Mutating a nanobody against lactoylglutathione lyase

The target was lactoylglutathione lyase from Actinomycetes, or possibly one domain of it: MTALRIAHANIRTRDLKASVAFYRELGLEISGCLRLGEDATLVYLAAPGAPDLTIELAAHHHAPADFDRSPGSGHLALAVGDLDALVARLAKAGVQPESPPYHPGDRPDLRVCFVQDPSGVRVELIEGSFPTPKDELPAGLSGA

The starting binder was this nanobody, numbered sequentially along its chain: EVQLVESGGGLVQAGGSLRLSCVASGITLSGRSLAWYRQPPGNERDWVATINYYQKIYADSVKGRFTVSRDNAKNTLYLQMNSLEPEDTATYYCWDVANQIWGQGTLVTVSS

Every structure and outcome here came from a computational prediction, and none was measured in an assay.

1. We began in the binder's CDR3 with V97->S, replacing a valine that lay against target E98. Predicted affinity increased, and this design became the parent, the one on which further mutations were made. The serine stayed against E98, while binder W95 picked up a contact with target P97. A small polar group may be a better neighbour for a carboxylate than valine is, although the contacts changed too little to settle the reason.

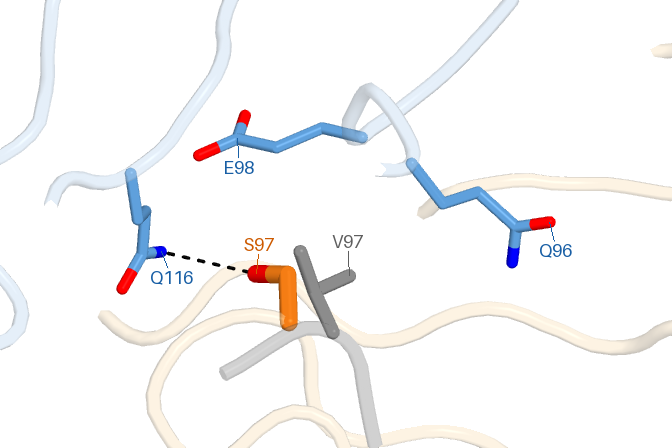
V97->S beside target Q96, E98 and Q116, with the old side chain in gray, the new one in orange and target residues in blue. Each close-up shows one of several predicted models, with close polar atoms joined by dashes; the description keeps to bonds found in a majority of the models.

2. Next came S33->K in CDR1, where the serine touched target E98 and formed a hydrogen bond with it. The modelled interface deteriorated sharply, so the parent was kept. The variant could not be placed reliably on the target. Lysine beside glutamate sounds attractive, but a long side chain probably could not reproduce the close fit of the short hydroxyl.

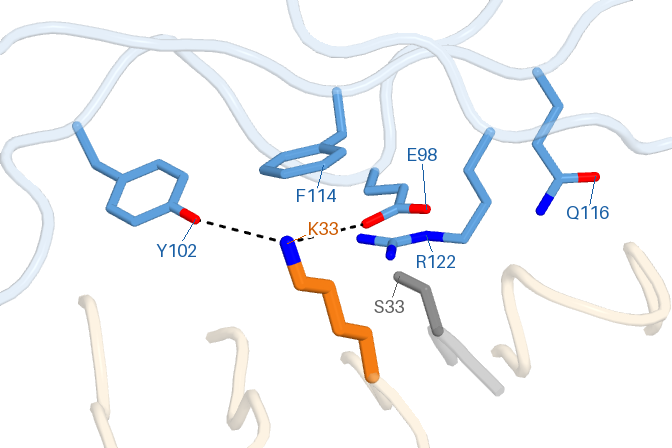
S33->K with target E98, Y102, F114, Q116 and R122.

3. In CDR2, T50->I replaced a threonine that hydrogen-bonded to the backbone of target E98 and rested on target S99. By the model, this variant was far less likely to bind, and it was dropped. No trustworthy arrangement of the complex emerged. Isoleucine is branched like threonine but is larger and has no hydroxyl, so it may have left a backbone polar group covered and without a partner.

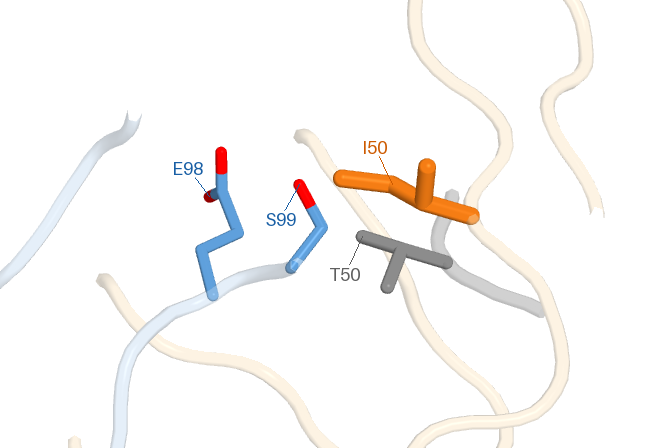
T50->I next to target E98 and S99.

4. Y53->V, also in CDR2, removed a tyrosine that leaned on target R12 and F67 and hydrogen-bonded to target R122. Predicted affinity was essentially unchanged, and the parent stayed. The valine retained only the contact with F67. Apparently, the tyrosine's interactions with the arginines had brought little net benefit.

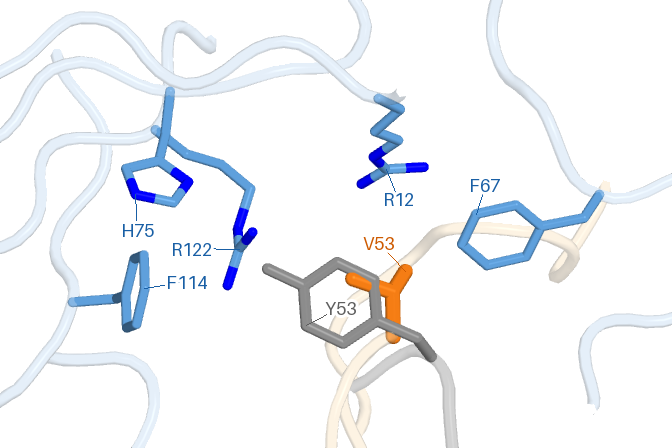
Y53->V among target R12, F67, H75, F114 and R122.

5. W95->L changed a CDR3 tryptophan that lay across target Q96, P97 and E98. The mutation was predicted to destabilize the complex and was not kept. Leucine found no lasting contact, and new ones elsewhere, from binder Y37, Y53 and Y54, did not compensate. The broad indole ring probably reached a stretch of target that the smaller side chain could not.

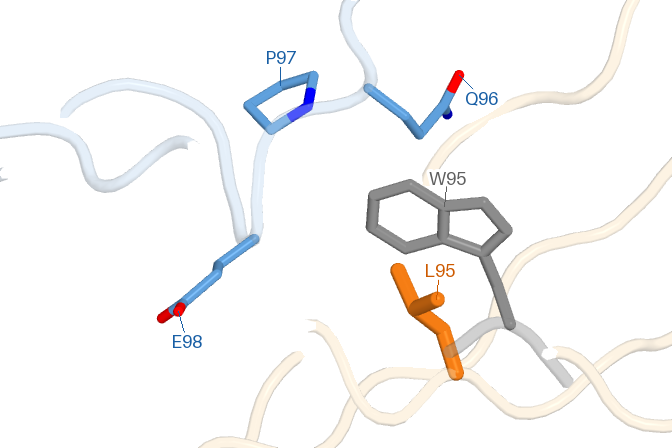
W95->L alongside target Q96, P97 and E98.

6. Back in CDR1, S30->D replaced a serine that hydrogen-bonded to the backbone of target D66. Predicted affinity decreased, leaving the parent in place. The aspartate made no consistent contact, although binder Q100 gained a hydrogen bond to the backbone of target Q96. A carboxylate cannot donate a hydrogen bond as a hydroxyl can, and the acidic D66 may also have repelled it.

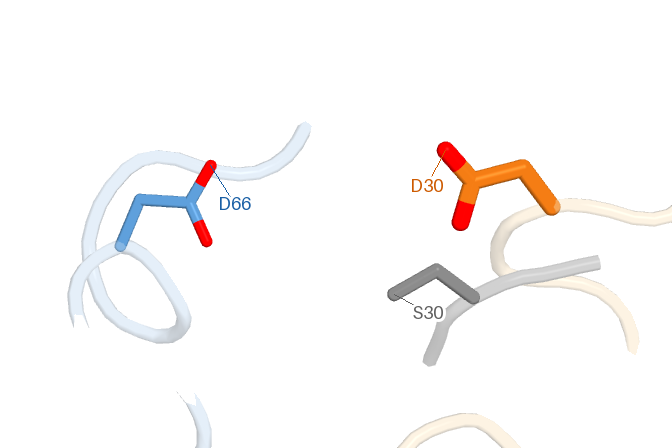
S30->D near target D66.

7. This step tried Y53->D, at the tyrosine that contacted target R12, F67 and R122. The modelled interface improved, giving us a new parent. The aspartate formed a salt bridge with R12 and a hydrogen bond with target H60 while still touching F67. Around it, binder N52 gained a hydrogen bond to target Y102, and binder Y54 reached target L36. Since valine had made no difference here, the likely benefit was a negative charge facing a basic patch, more than the removal of bulk.

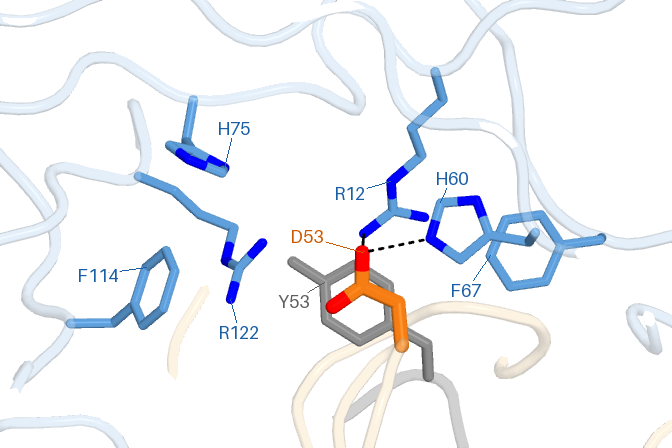
Y53->D with target R12, H60, F67 and R122.

8. D53->N then put an amide in place of the carboxylate that engaged target R12 and H60. This was expected to reduce affinity, so the aspartate stayed. The binder shifted, and the asparagine hydrogen-bonded instead to target R122 and to the backbones of target D68 and S73. Binder G31 lost its backbone hydrogen bond to R12, and binder N52 its bond to target Y102. Asparagine and aspartate are nearly the same shape, which supported the idea that charge held this loop in position.

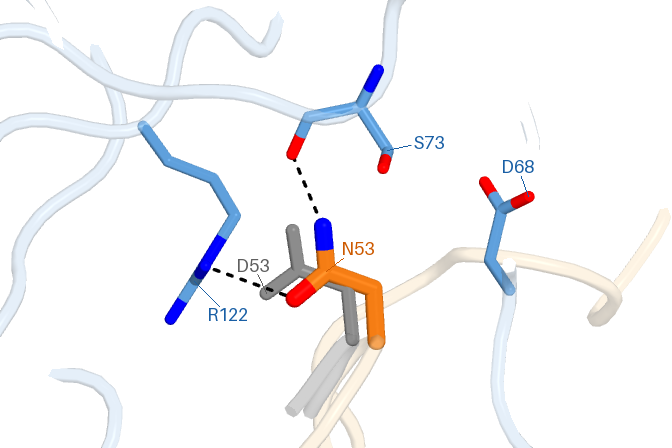
D53->N with target D68, S73 and R122, the old binder laid onto the new pose.

9. With S33->R, we returned to the serine that hydrogen-bonded to target E98. Predicted affinity fell steeply, and the mutation was discarded. The arginine did form a salt bridge with E98, but it also brought positive charge close to target R12 and R122. Binder G31 lost its bond to R12, and binder D53 came away from target H60. Repulsion and crowding probably outweighed the new salt bridge, which could also explain the result with lysine.

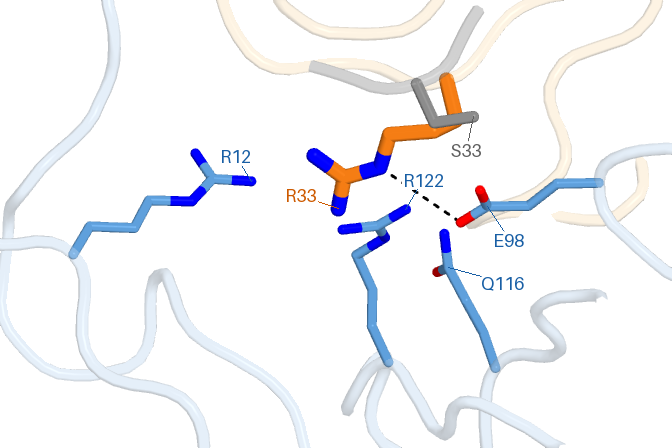
S33->R amid target R12, E98, Q116 and R122.

10. This step combined D53->P, Y54->G, S97->A and A98->R. In the parent, D53 paired with target R12, and Y54 nestled against target L36, A40, L42 and H60. Binder S97 hydrogen-bonded to target Q116, while A98 only grazed target Q116 and G120. The combination was predicted to destabilize the complex and was set aside. Proline touched target R12 and R122 without a salt bridge, glycine and alanine made only marginal contact, and arginine rested on G120. Losing the charge and the ring in CDR2 was a plausible cost, but no single mutation could be blamed.

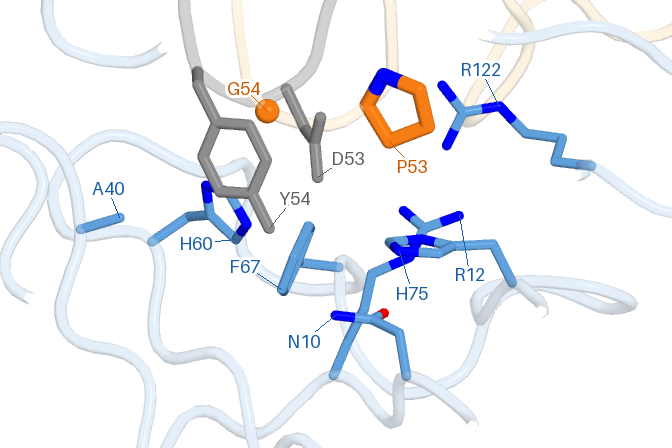
D53->P and Y54->G with target N10, R12, A40, H60 and R122.

11. A98->S added a hydroxyl to the CDR3 alanine at the fringe of target Q116 and G120. By the model, binding was about as likely as before, and the parent was retained. The serine merely brushed Q116, so its hydroxyl seemed to have found nothing useful to do.

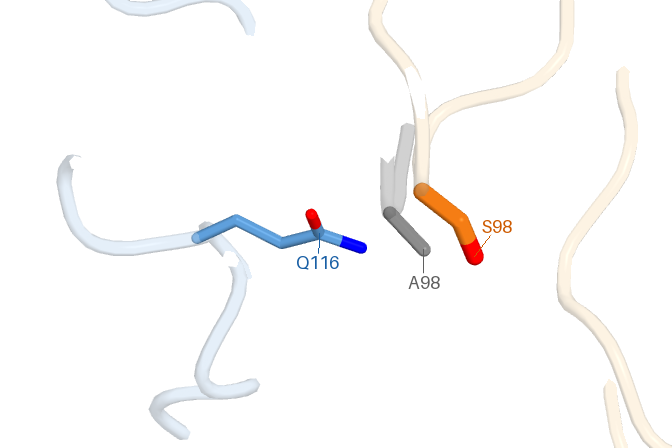
A98->S beside target Q116.

12. Y54->K replaced the tyrosine seated against target L36, A40, L42 and H60. A large decrease in predicted affinity followed, so the tyrosine was kept. Lysine scarcely reached H60, and the disturbance spread: binder S30 left target D66, and binder G31 and D53 lost their hydrogen bonds to target R12 and H60, respectively. This mostly nonpolar patch probably suited an aromatic ring much better than a flexible, charged chain.

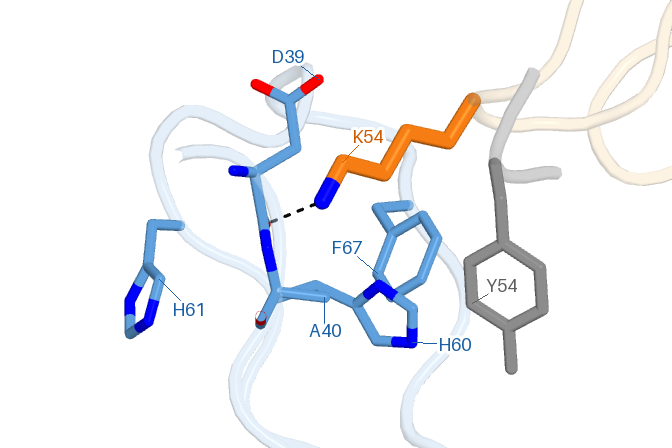
Y54->K with target D39, A40, H60, H61 and F67, the old binder laid onto the new pose.

13. S30->I, S33->E, T50->K and S97->T came together. Binder S30 had touched target D66, S33 and T50 had hydrogen-bonded to target E98, and S97 to target Q116. The variant was far less likely to bind, by the model, and went no further. There was no dependable structure from which to read contacts. An acid beside E98 and the loss of the T50 hydroxyl were both reasonable suspects, but this step could not separate them from the other changes.

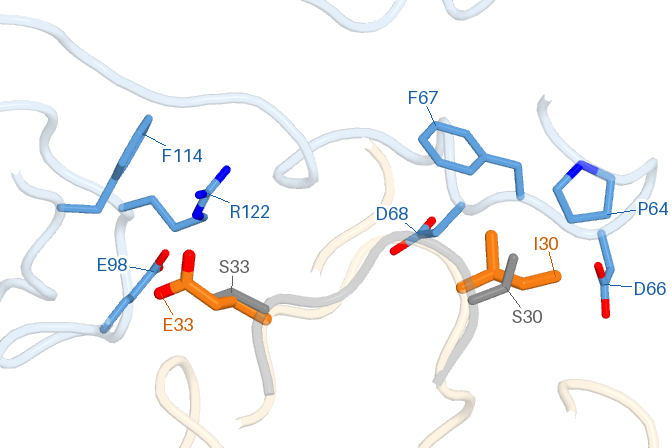
S30->I and S33->E with target P64, D66, F67, E98 and R122, the variant laid onto the earlier design's pose.

14. A98->R was now made alone, at the alanine that lightly touched target Q116 and G120. It was expected to enhance affinity, and the variant became the parent. The arginine only skimmed target D68, G72, Q116 and G120, so the contacts did not really explain the gain, though a loose attraction to D68 was possible. The same mutation had been part of step 10, where its companions had evidently hidden any benefit.

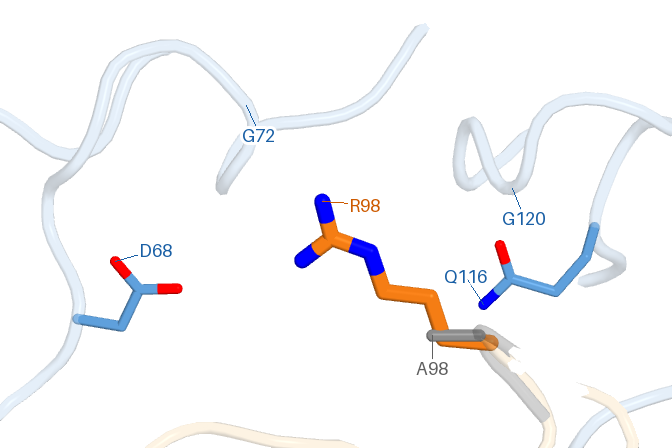
A98->R with target D68, G72, Q116 and G120.

15. The next set was G31->L, S33->T, T50->P and Q55->Y. Binder G31 had bonded through its backbone to target R12, and S33 and T50 had held target E98. Binder Q55 had lain on target Y102 and hydrogen-bonded to the backbone of target H103 and G105. The modelled interface deteriorated severely, and the parent stood. The binder's position was too uncertain to interpret. Proline removed the T50 hydroxyl, as isoleucine had, and replacing glycine may have strained CDR1, but neither effect was isolated.

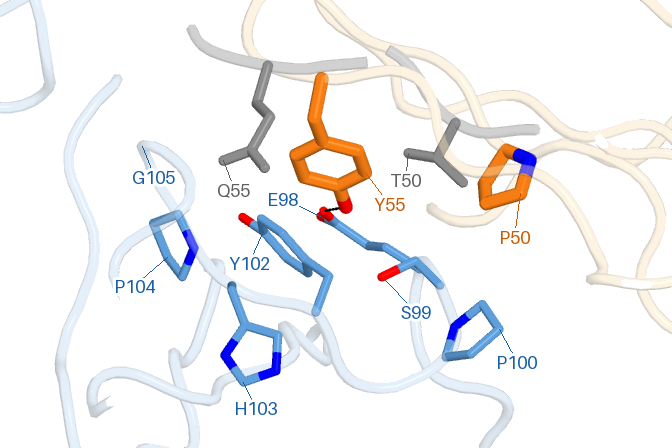
Q55->Y and T50->P with target E98, S99, Y102, H103 and G105.

16. S33->A simply removed the hydroxyl that hydrogen-bonded to target E98. Predicted affinity decreased, and the parent kept its serine. Alanine still touched E98, but the binder shifted, losing the contact of its S30 with target D66 and the bond from its G31 to target R12. The hydroxyl probably helped to position CDR1. The penalty was milder than with lysine or arginine, as one might expect for a small, neutral residue.

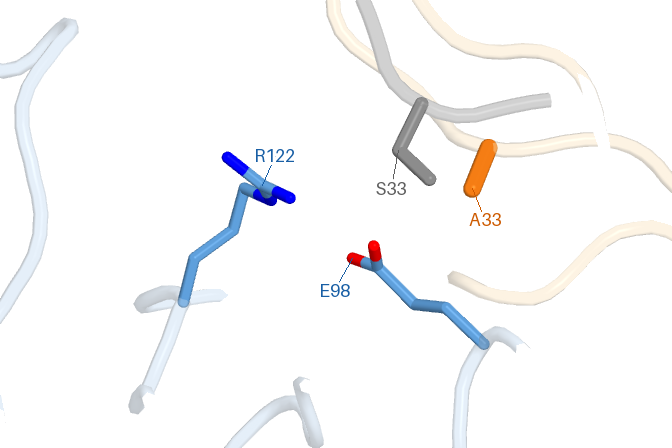
S33->A near target E98 and R122.

17. Here the mutations were S33->T, N52->P, D53->P and S97->A. Binder S33 had bonded to target E98, N52 to target Y102, and D53 to target R12 and H60, while S97 only grazed target E98 and Q116 in this parent. Together they were expected to reduce affinity, and none was carried forward. Threonine preserved the hydrogen bond to E98, and alanine remained peripheral. The prolines, however, gave up the salt bridge to R12 and the bonds to Y102 and H60, which made CDR2 the likelier source of the loss.

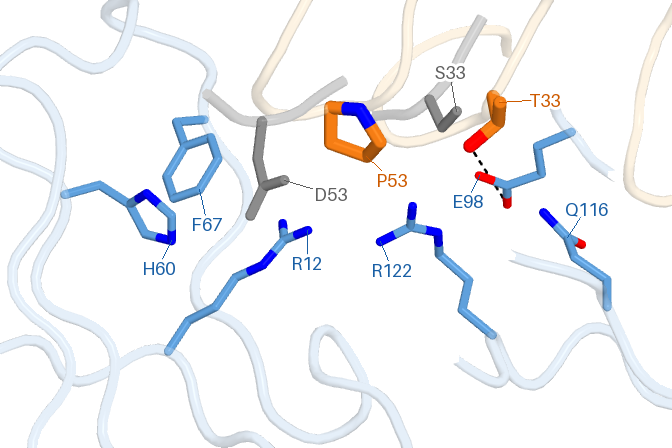
D53->P and S33->T with target R12, H60, F67, E98 and R122.

18. L29->I, S30->F, S33->A and I51->R were made together. Binder L29 and I51 had no persistent contact with the target, S30 touched target D66, and S33 hydrogen-bonded to target E98. This set was predicted to stabilize the complex, and it became the parent. Phenylalanine settled against target A63, P64 and F67, and arginine formed a salt bridge with target D39. Alanine touched E98, while isoleucine stayed out of contact. Binder D53 lost some packing but added a salt bridge to target R122, and binder Y54 gained a hydrogen bond to target N10. Since S33->A alone had been unfavorable, the new ring and charge pairs may have outweighed its cost, though the credit could not be divided.

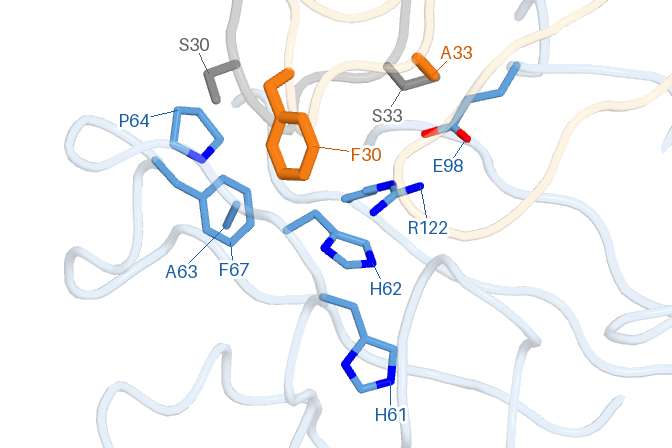
S30->F and S33->A with target A63, P64, F67, E98 and R122.

The design from step 18 was the best overall, with a predicted affinity far above that of the starting nanobody and a confidently modelled interface. It carried L29->I, S30->F, S33->A, I51->R, Y53->D, V97->S and A98->R.

Its sequence was: EVQLVESGGGLVQAGGSLRLSCVASGITIFGRALAWYRQPPGNERDWVATRNDYQKIYADSVKGRFTVSRDNAKNTLYLQMNSLEPEDTATYYCWDSRNQIWGQGTLVTVSS

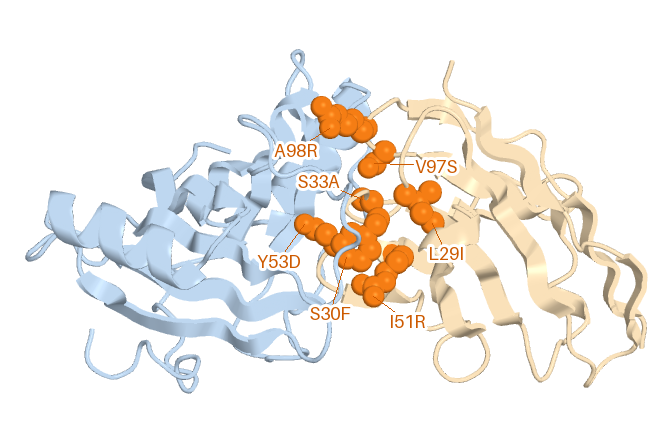
The whole final complex, with the target in pale blue, the binder in pale orange and the side chains that differ from the start as orange spheres.

So what did this target want from a binder? In CDR2, the predictions favored aspartate at 53, facing target R12, R122 and H60, and tyrosine at 54, covering the patch around target L36, A40 and L42. Along target Q96 to S99, they favored a binder with threonine at 50, a broad tryptophan at 95 and serine over valine at 97. Arginine at binder position 98 helped for less clear reasons. An aromatic ring at 30 and a positive charge at 51, opposite target D39, were supported only as part of a group.

The predictions also favored a small, neutral residue at binder position 33, with serine preferred to alanine when compared alone, and an intact backbone bond from binder G31 to target R12, which many unfavorable variants lost. They argued against a long, positive side chain at 33, an acid at 30, and any change that removed the hydroxyl at 50, the charge at 53, or the rings at 54 and 95.